# Side-chain replacements in a nanobody against a Parvimonas conserved domain protein

Target, a conserved domain protein from Parvimonas: MKDYLFIYKNEEKIEYGKVINSKLNSYFVKVFSDFEIGDIYRVRVVKKVDSLQCFFVELKNGKNGFLDFKDTIGEVKVGDVIFVEIYKINAGEKAPNVSMNFSVSSMFSVISYKNREDILISKN

Starting nanobody, numbered sequentially along the chain: QVQLVESGGGLVQAGGSLRLSCAASGFTIGDDDTHWYRQAPGKEREWVAAIDDSGSSTHYADSVKGRFTISRDNAKNTVYLQMNSLKPEDTAVYYCNVFRFLGYRYGIFYWGQGTQVTVSA

Backbone model:
């Protein structure tokens, strides 16, 4: 299959797109200053908490995200790299809620963590 | 004041072994999950291994499975990474990372300064 989504993020921007039939079909870039609801990140799972039925994931800038078991897709374990959408910012010290089940509209705010090869693809 | 200090790095010949230590001060490392990462020059930081707060659950990157073992000694407030059958590709700065779970959807990351591991052919 030649169709896939790609996501690239660095500290200044998010780029994402869709490749259909080996050609760039869509491309979006968003320049960031903070977390926003609807943002999608490539994250690492850092802890499983069975008593809370959740995982914690590493977000940027020393922050973490809360991933409820109900918001996962497939098998998830500590050390995995997954894509999550922020769907709620919580008050105080609580981690934002994130989900692996993100909407199509949220794809336009997507972040990609890819090497230089993603840049070459985006030219198309 | 919370600190993580990695030690035990150095120069070793291929096929050799090293044991890295991550010593914590200002908190109890055994109450939290600990991760090892590494970063080679010009490359992105790579996740290596993790051990949970109880020590009963360990996880490894495919590139190190069977060669590296993460463990801990709560009496010494220290987590270890035993690295066996070292390869030149293992050359990197190794970082200790602790995720402190503080309850109710809250946690904090702490990072060490890193220790250099160099594996010569």
């Amino acid at each position: 299959m030649k169709d896939y989504l790609f996501i690239y993020k660095n500290e200044e921007k998010i780029e994402y797109g869709k490749v259909i039939n080996s050609k760039l079909n869509s491309y979006f870039v968003k320049v960031f200053s903070d977390f926003e609801i609807g943002d999608i990140y490539r994250v690492r799972v850092v802890k499983k908490v069975d008593s809370l039925q959740c995982f914690f994931v590493e977000l940027k800038n020393g922050k973490n995200g809360f991933l409820d078991f109900k918001d996962t897709i497939g098998e998830v374990k500590v050390g995995d790299v997954i894509f999550v959408e922020i769907y709620k910012i919580n008050a105080g010290e609580k981690a934002p809620n994130v989900s692996m089940n993100f909407s199509v509209s949220s794809m336009f705010s997507v972040i990609s963590y890819k090497n230089r090869e993603d840049i070459l693809i985006s030219k198309n | 004041q919370v600190q993580l200090v990695e030690s035990g790095g150095g120069l070793v010949q291929a096929g050799g072994s090293l044991r890295l230590s991550c010593a914590a001060s200002g908190f109890t490392i055994g109450d939290d999950d600990t991760h090892w990462y590494r970063q080679a020059p010009g490359k992105e930081r790579e996740w290596v291994a993790a051990i949970d707060d109880s020590g009963s659950s360990t996880h490894y990157a495919d590139s190190v499975k069977g060669r590296f073992t993460i463990s801990r000694d709560n009496a010494k407030n220290t987590v270890y990474l035993q690295m066996n059958s070292l390869k030149p590709e293992d050359t990197a700065v190794y970082y200790c990372n602790v995720f402190r779970f503080l309850g109710y959807r809250y946690g904090i990351f702490y990072w060490g300064q890193g220790t250099q591991v160099t594996v010569s052919a």

All structures and outcomes here are computed predictions, and none has been measured.

## D53L/Y104E

In the starting design, the first parent, CDR2 residue Asp53 forms a salt bridge with target Lys47, and CDR3 residue Tyr104 grazes target Leu52 and Lys94. Predicted binding is essentially unchanged, and the parent stays. Leu53 gives up the salt bridge, Glu104 only brushes Leu52, and binder Arg105 gains contact with Lys94. Neither original side chain appears essential.

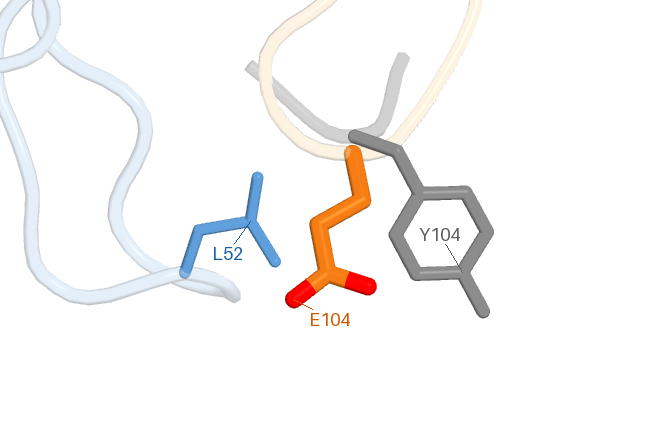
Y104E near target Leu52, with the old side chain in gray, the new one in orange and target residues in blue. The close-ups each come from a single predicted structure, whose polar contacts are dashed; a bond that most other predictions lack is treated as absent in the text.

## D33E/G107F/F109H

Asp33 in CDR1 pairs with target Lys47. In CDR3, the Gly107 backbone hydrogen-bonds to target Asn64, and Phe109 lies against target Val46, Glu58, Gly62 and Asn64. The design is predicted to weaken binding and is dropped. No reliable pose emerges, so the loss cannot be traced to a particular replacement.

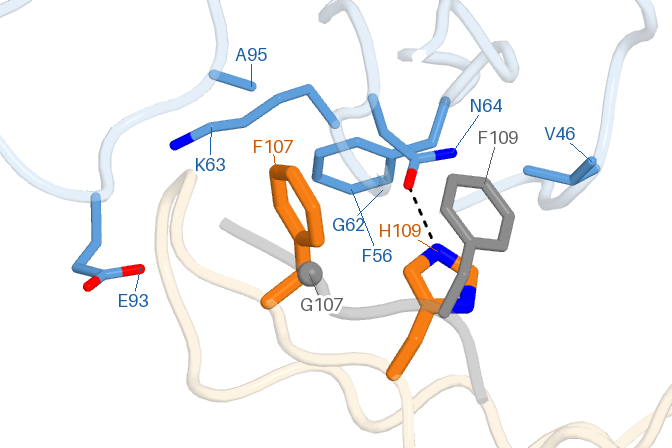
G107F and F109H with target Val46, Phe56, Gly62 and Asn64.

## F101L

Phe101 in CDR3 rests on target Lys47, Val49, Leu52 and Phe56. With leucine here, predicted binding is much stronger, and the design becomes the parent. Leu101 keeps Lys47 and Phe56, while binder Tyr104 now settles against Leu52. A smaller aliphatic side chain may fit this hydrophobic patch better and leave room for the tyrosine.

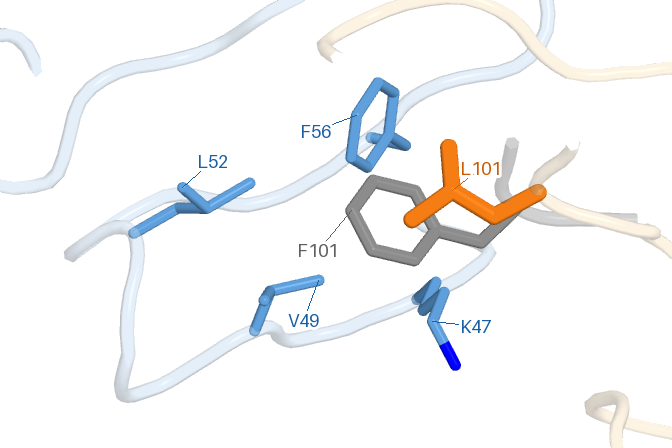
F101L among target Lys47, Val49, Leu52 and Phe56.

## F109H

The ring of binder Phe109 spans target Val46, Glu58, Gly62 and Asn64. Histidine is predicted to weaken binding, so the parent stands. His109 retains Val46 and Gly62 and hydrogen-bonds to Asn64, but loses Glu58. The new bond apparently does not compensate for a smaller, more polar ring.

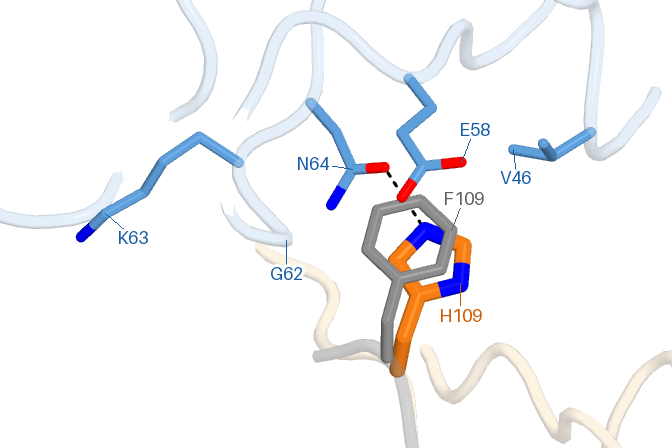
F109H beside target Val46, Glu58, Gly62 and Asn64.

## D33Y/F99V

Binder Asp33 forms a salt bridge with target Lys47, and Phe99 in CDR3 contacts target Val46, Lys47, Phe56 and Asn64. Predicted binding falls sharply, and neither replacement is kept. The complex cannot be modelled with confidence. Valine may leave a gap where the ring sat, although tyrosine could also crowd Lys47.

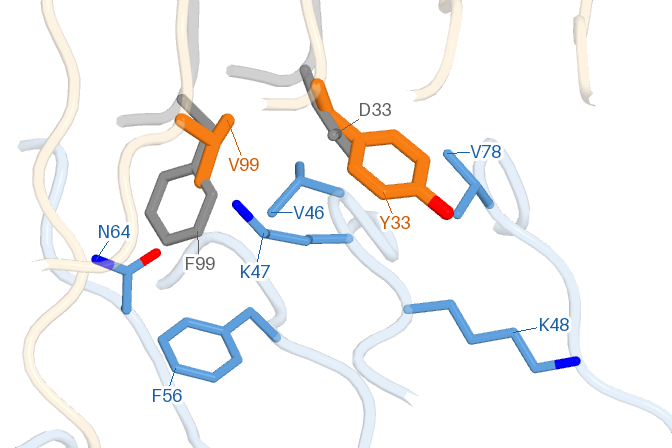
D33Y and F99V with target Val46, Lys47, Phe56 and Asn64.

## Y106I

Tyr106 in CDR3 leans on Glu93 in a target loop. Isoleucine leaves predicted binding about the same and is not adopted here. Ile106 touches both Glu93 and the neighbouring Lys94, suggesting that this contact does not need an aromatic ring.

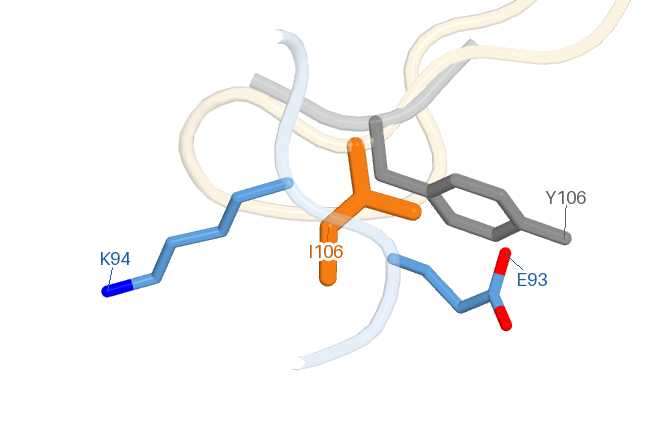
Y106I next to target Glu93 and Lys94.

## R105M

Binder Arg105 lies on target Phe66, hydrogen-bonds to target Asn97 and makes a backbone-to-backbone hydrogen bond with target Ala95. Methionine is predicted to strengthen binding, giving a new parent. Met105 keeps Phe66 and the backbone bond, loses the Asn97 bond and adds contact with target Lys94. A neutral, flexible side chain probably suits a site with an aromatic ring and a nearby positive charge.

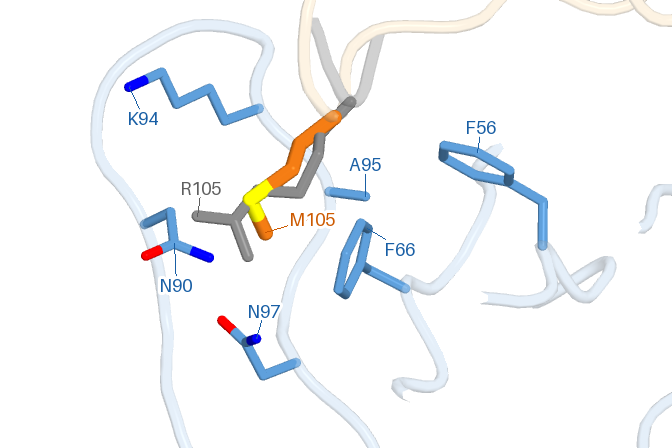
R105M with target Phe66, Lys94, Ala95 and Asn97.

## L101Y/M105R/F109N

In CDR3, Leu101 contacts target Lys47 and Phe56, Met105 contacts target Phe66, Lys94 and Ala95, and Phe109 covers the surface around target Val46 and Asn64. Predicted binding is far weaker, and the design is discarded. It yields no dependable pose. Restoring a ring at 101, restoring the charge at 105 and removing the ring at 109 could each contribute.

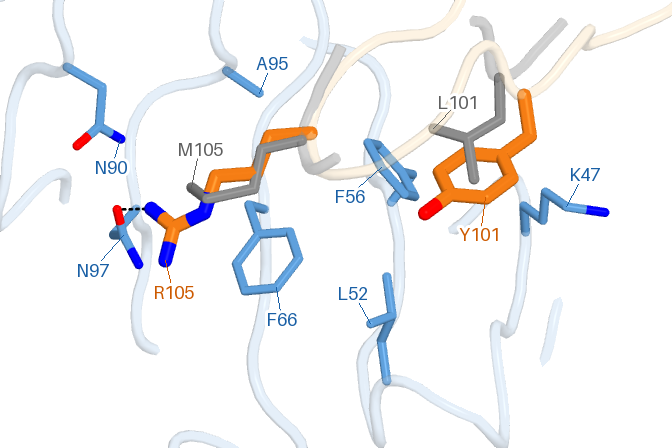
L101Y and M105R with target Lys47, Leu52, Phe56 and Phe66.

## L101H

Binder Leu101 sits against target Lys47 and Phe56. Histidine is predicted to weaken binding, and leucine remains. His101 preserves those contacts and also reaches target Val49, as phenylalanine did. Both rings fare worse than leucine, so shape probably matters more than reach, and the polarity of histidine may add a cost.

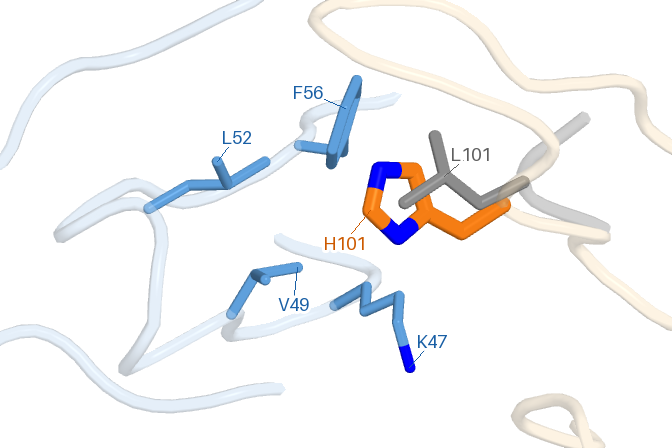
L101H among target Lys47, Val49, Leu52 and Phe56.

## F99V/F109E

Binder Phe99 and Phe109 share target Val46 and Asn64, with the former extending to Lys47 and Phe56 and the latter to Glu58 and Gly62. Replacing both makes predicted binding much weaker, and the parent is retained. No trustworthy pose results. Losing both rings plausibly strips the cover from Val46, and the glutamate could be repelled by Glu58.

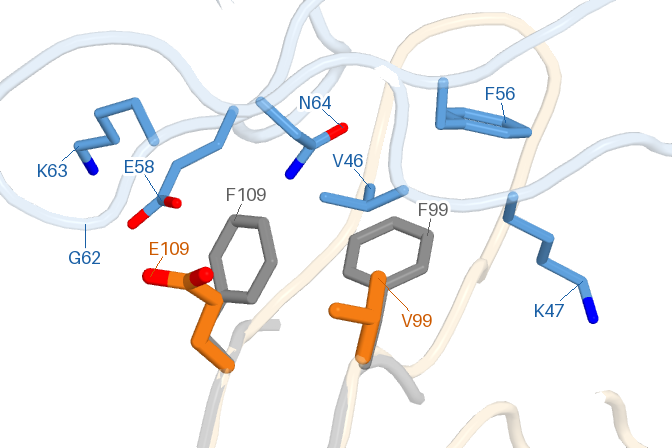
F99V and F109E, overlaid on the parent's pose, with target Val46, Phe56, Glu58 and Asn64.

## D33E/F99H/I108H

Binder Asp33 pairs with target Lys47, Phe99 contacts target Val46, Lys47, Phe56 and Asn64, and Ile108 in CDR3 only skims Asn64. The combination is predicted to weaken binding greatly and is set aside.

Glu33 keeps the salt bridge, His108 still skims Asn64, and His99 retains the old contacts while hydrogen-bonding to Lys47 and Asn64. Binder Asp32 replaces Asp53 as a partner of Lys47. These contacts do not explain the loss, though burying a polar ring at 99 may be costly.

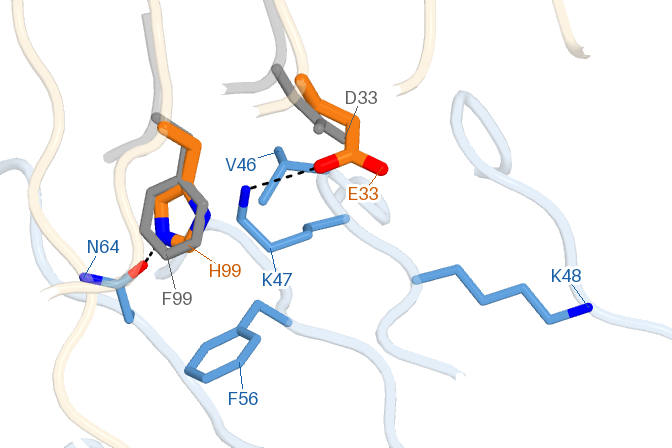
D33E and F99H with target Val46, Lys47, Phe56 and Asn64.

## L102R/Y106I/I108V

In CDR3, Leu102 has no stable contact with the target, Tyr106 rests on target Glu93, and Ile108 brushes target Asn64. Predicted binding is stronger, and all three replacements pass into the parent. Arg102 forms a salt bridge with Glu93, Ile106 touches Glu93 and Lys94, and Val108 remains peripheral. The new charge pair is a plausible cause, since Y106I alone made little difference earlier, but it is not tested separately.

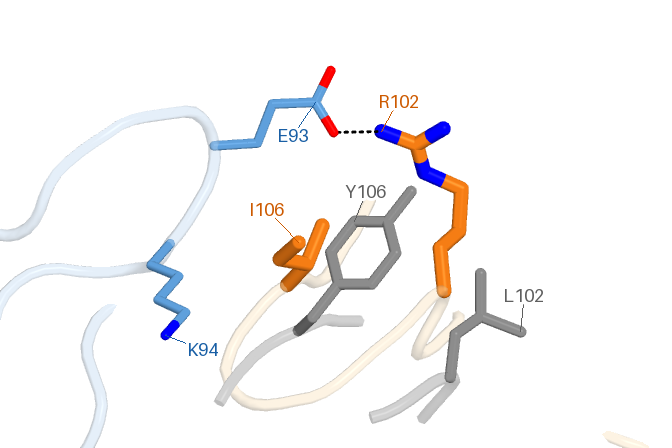
L102R and Y106I beside target Glu93 and Lys94.

## I29F/D33T

In CDR1, Ile29 makes no lasting target contact, while Asp33 forms a salt bridge with target Lys47. The pair of replacements is predicted to strengthen binding and is carried forward.

Thr33 lies against Lys47 and hydrogen-bonds to it, as does the backbone of binder Asp32. Binder Asp53 loses its salt bridge to Lys47, and framework Tyr37 loses a hydrogen bond to target Glu58. Neutral partners therefore seem sufficient for Lys47. Phe29 stays off the interface but could shape the loop, so the credit is unresolved.

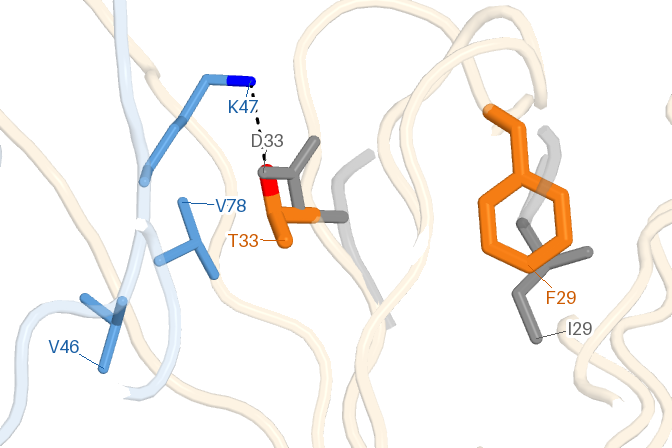
I29F and D33T with target Val46, Lys47 and Val78.

## F99Y/L101I/G107Y

Binder Phe99 and Leu101 both contact target Lys47 and Phe56, with Phe99 also reaching Val46 and Asn64, and the Gly107 backbone bonds to Asn64. Predicted binding drops steeply, so the parent is unchanged.

Tyr99 retains only Val46, Ile101 adds target Val49, and Tyr107 lies on Phe56 and Asn64 without the backbone bond. Binder Phe109 loses target Val46 and Glu58, and Asp32 loses its bond to Lys47. The added bulk may push the aromatic cluster out of place, although no replacement is isolated.

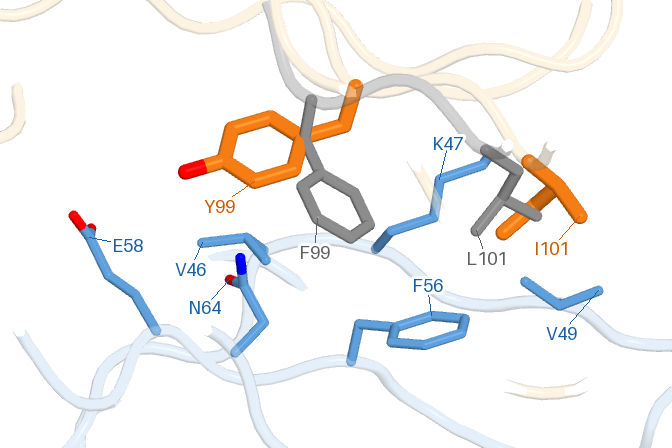
F99Y and L101I with target Val46, Lys47, Val49 and Phe56.

## D32T

Asp32 in CDR1 hydrogen-bonds to target Lys47 through its backbone. Threonine has no appreciable effect on predicted binding, and aspartate stays. The bond persists, and binder Thr33 gains contact with target Val46. A main-chain interaction would be expected to tolerate such a change of side chain.

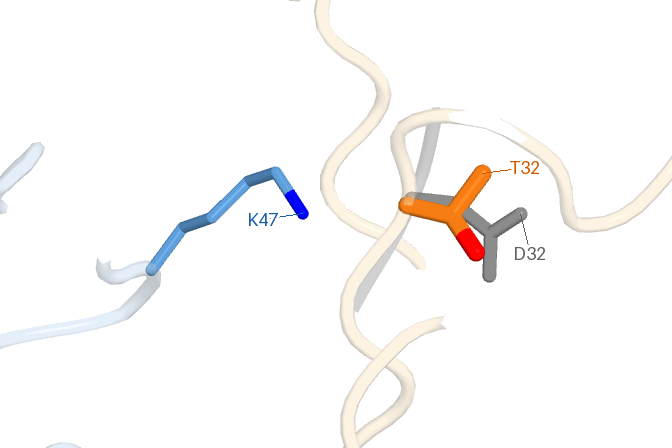
D32T next to target Lys47.

## R102G/F109I

Binder Arg102 pairs with target Glu93, and Phe109 covers target Val46, Glu58, Gly62 and Asn64. The design is predicted to weaken binding and is not kept. Gly102 makes no sustained contact, and Ile109 merely grazes Gly62 and Asn64. Binder Leu101 gains target Val49, while Asp32 loses its bond to Lys47. Either the missing salt bridge or the missing ring could be responsible.

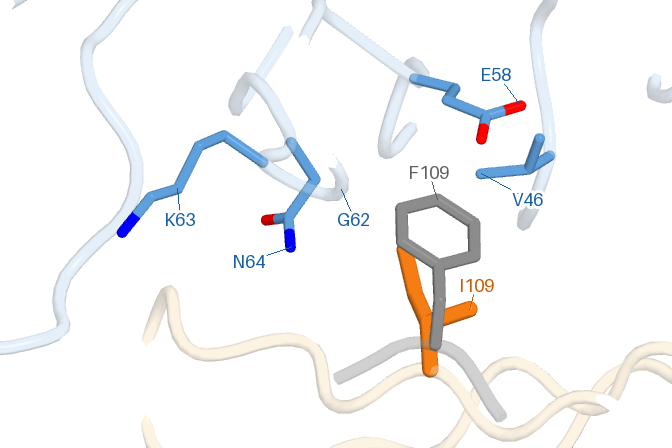
F109I with target Val46, Glu58, Gly62 and Asn64.

## H35F

His35 in CDR1 rests on target Val46 and hydrogen-bonds to its backbone. With phenylalanine, predicted binding is much weaker, and histidine is retained.

Phe35 still touches Val46 but cannot make the bond. Binder Thr33 shifts from target Lys47 to the Val46 backbone, and Asp32 also releases Lys47. New contacts from binder Tyr37 to target Glu58 and from Leu101 to target Val49 do not compensate. The histidine bond probably holds CDR1 in register with this target strand.

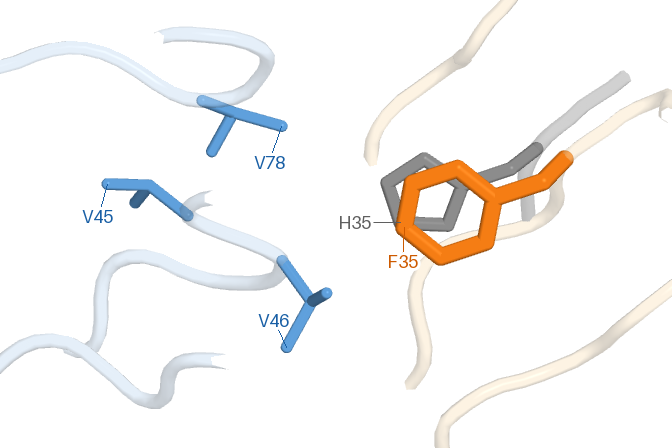
H35F with target Val45, Val46 and Val78.

## F109E

Binder Phe109 lies across target Val46, Glu58, Gly62 and Asn64. Glutamate is predicted to weaken binding, and the parent stands.

Glu109 loses this packing and brings a negative charge close to Glu58. Binder Asp32 and Leu101 lose target Lys47, and Gly107 loses its bond to Asn64, while binder His59 gains contacts at target Lys77 and Val78. Charge repulsion and the absent ring probably both contribute to this shift.

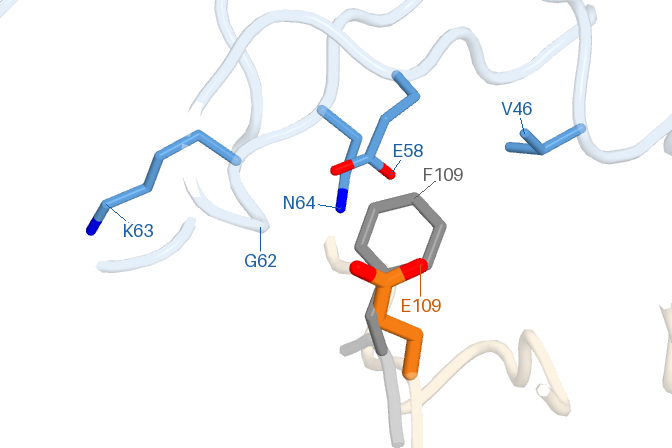
F109E beside target Val46, Glu58, Gly62 and Asn64.

## The best design and what the target favors

The best design carries I29F/D33T/F101L/L102R/R105M/Y106I/I108V. It has a confidently modelled interface and much stronger predicted binding than the starting nanobody.

Final sequence: QVQLVESGGGLVQAGGSLRLSCAASGFTFGDDTTHWYRQAPGKEREWVAAIDDSGSSTHYADSVKGRFTISRDNAKNTVYLQMNSLKPEDTAVYYCNVFRLRGYMIGVFYWGQGTQVTVSA

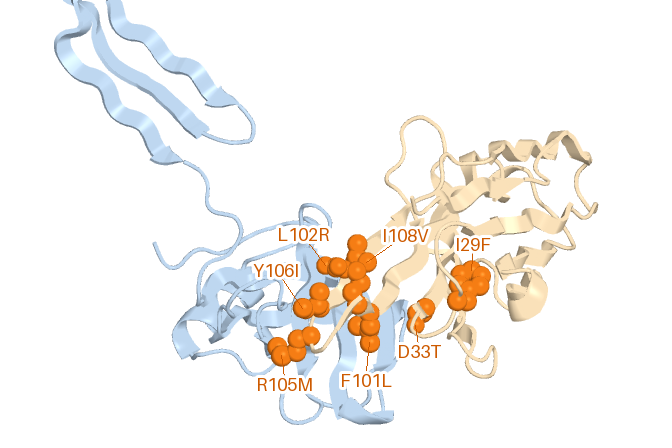
The whole final complex, with the target in pale blue, the binder in pale orange and side chains that differ from the start as orange spheres.

The predictions favor hydrophobic cover over the target strands bearing Val46, Lys47, Phe56 and Asn64. Binder positions 99 and 109 do best with phenylalanine, although position 99 is only ever changed alongside others. Position 101 prefers leucine to phenylalanine or histidine. Near target Phe66 and Lys94, position 105 prefers neutral methionine to arginine.

The favored polar contacts are specific. Binder His35 bonds to the backbone of target Val46, and the Gly107 backbone bonds to target Asn64. Thr33 against target Lys47 and Arg102 against target Glu93 both belong to improved designs, though neither is isolated. Binder positions 32 and 106 tolerate the replacements tried. At the margins, framework Trp47 rests on target Arg44 and Gly79, and framework Arg45 pairs with target Glu58.

The predictions argue against a ring that cannot hydrogen-bond at 35, a negative charge at 109 and, less certainly, bulk at 107. They also disfavor trading the hydrophobic side chains at 99, 101 and 109 for polar ones, even where the trade adds a hydrogen bond.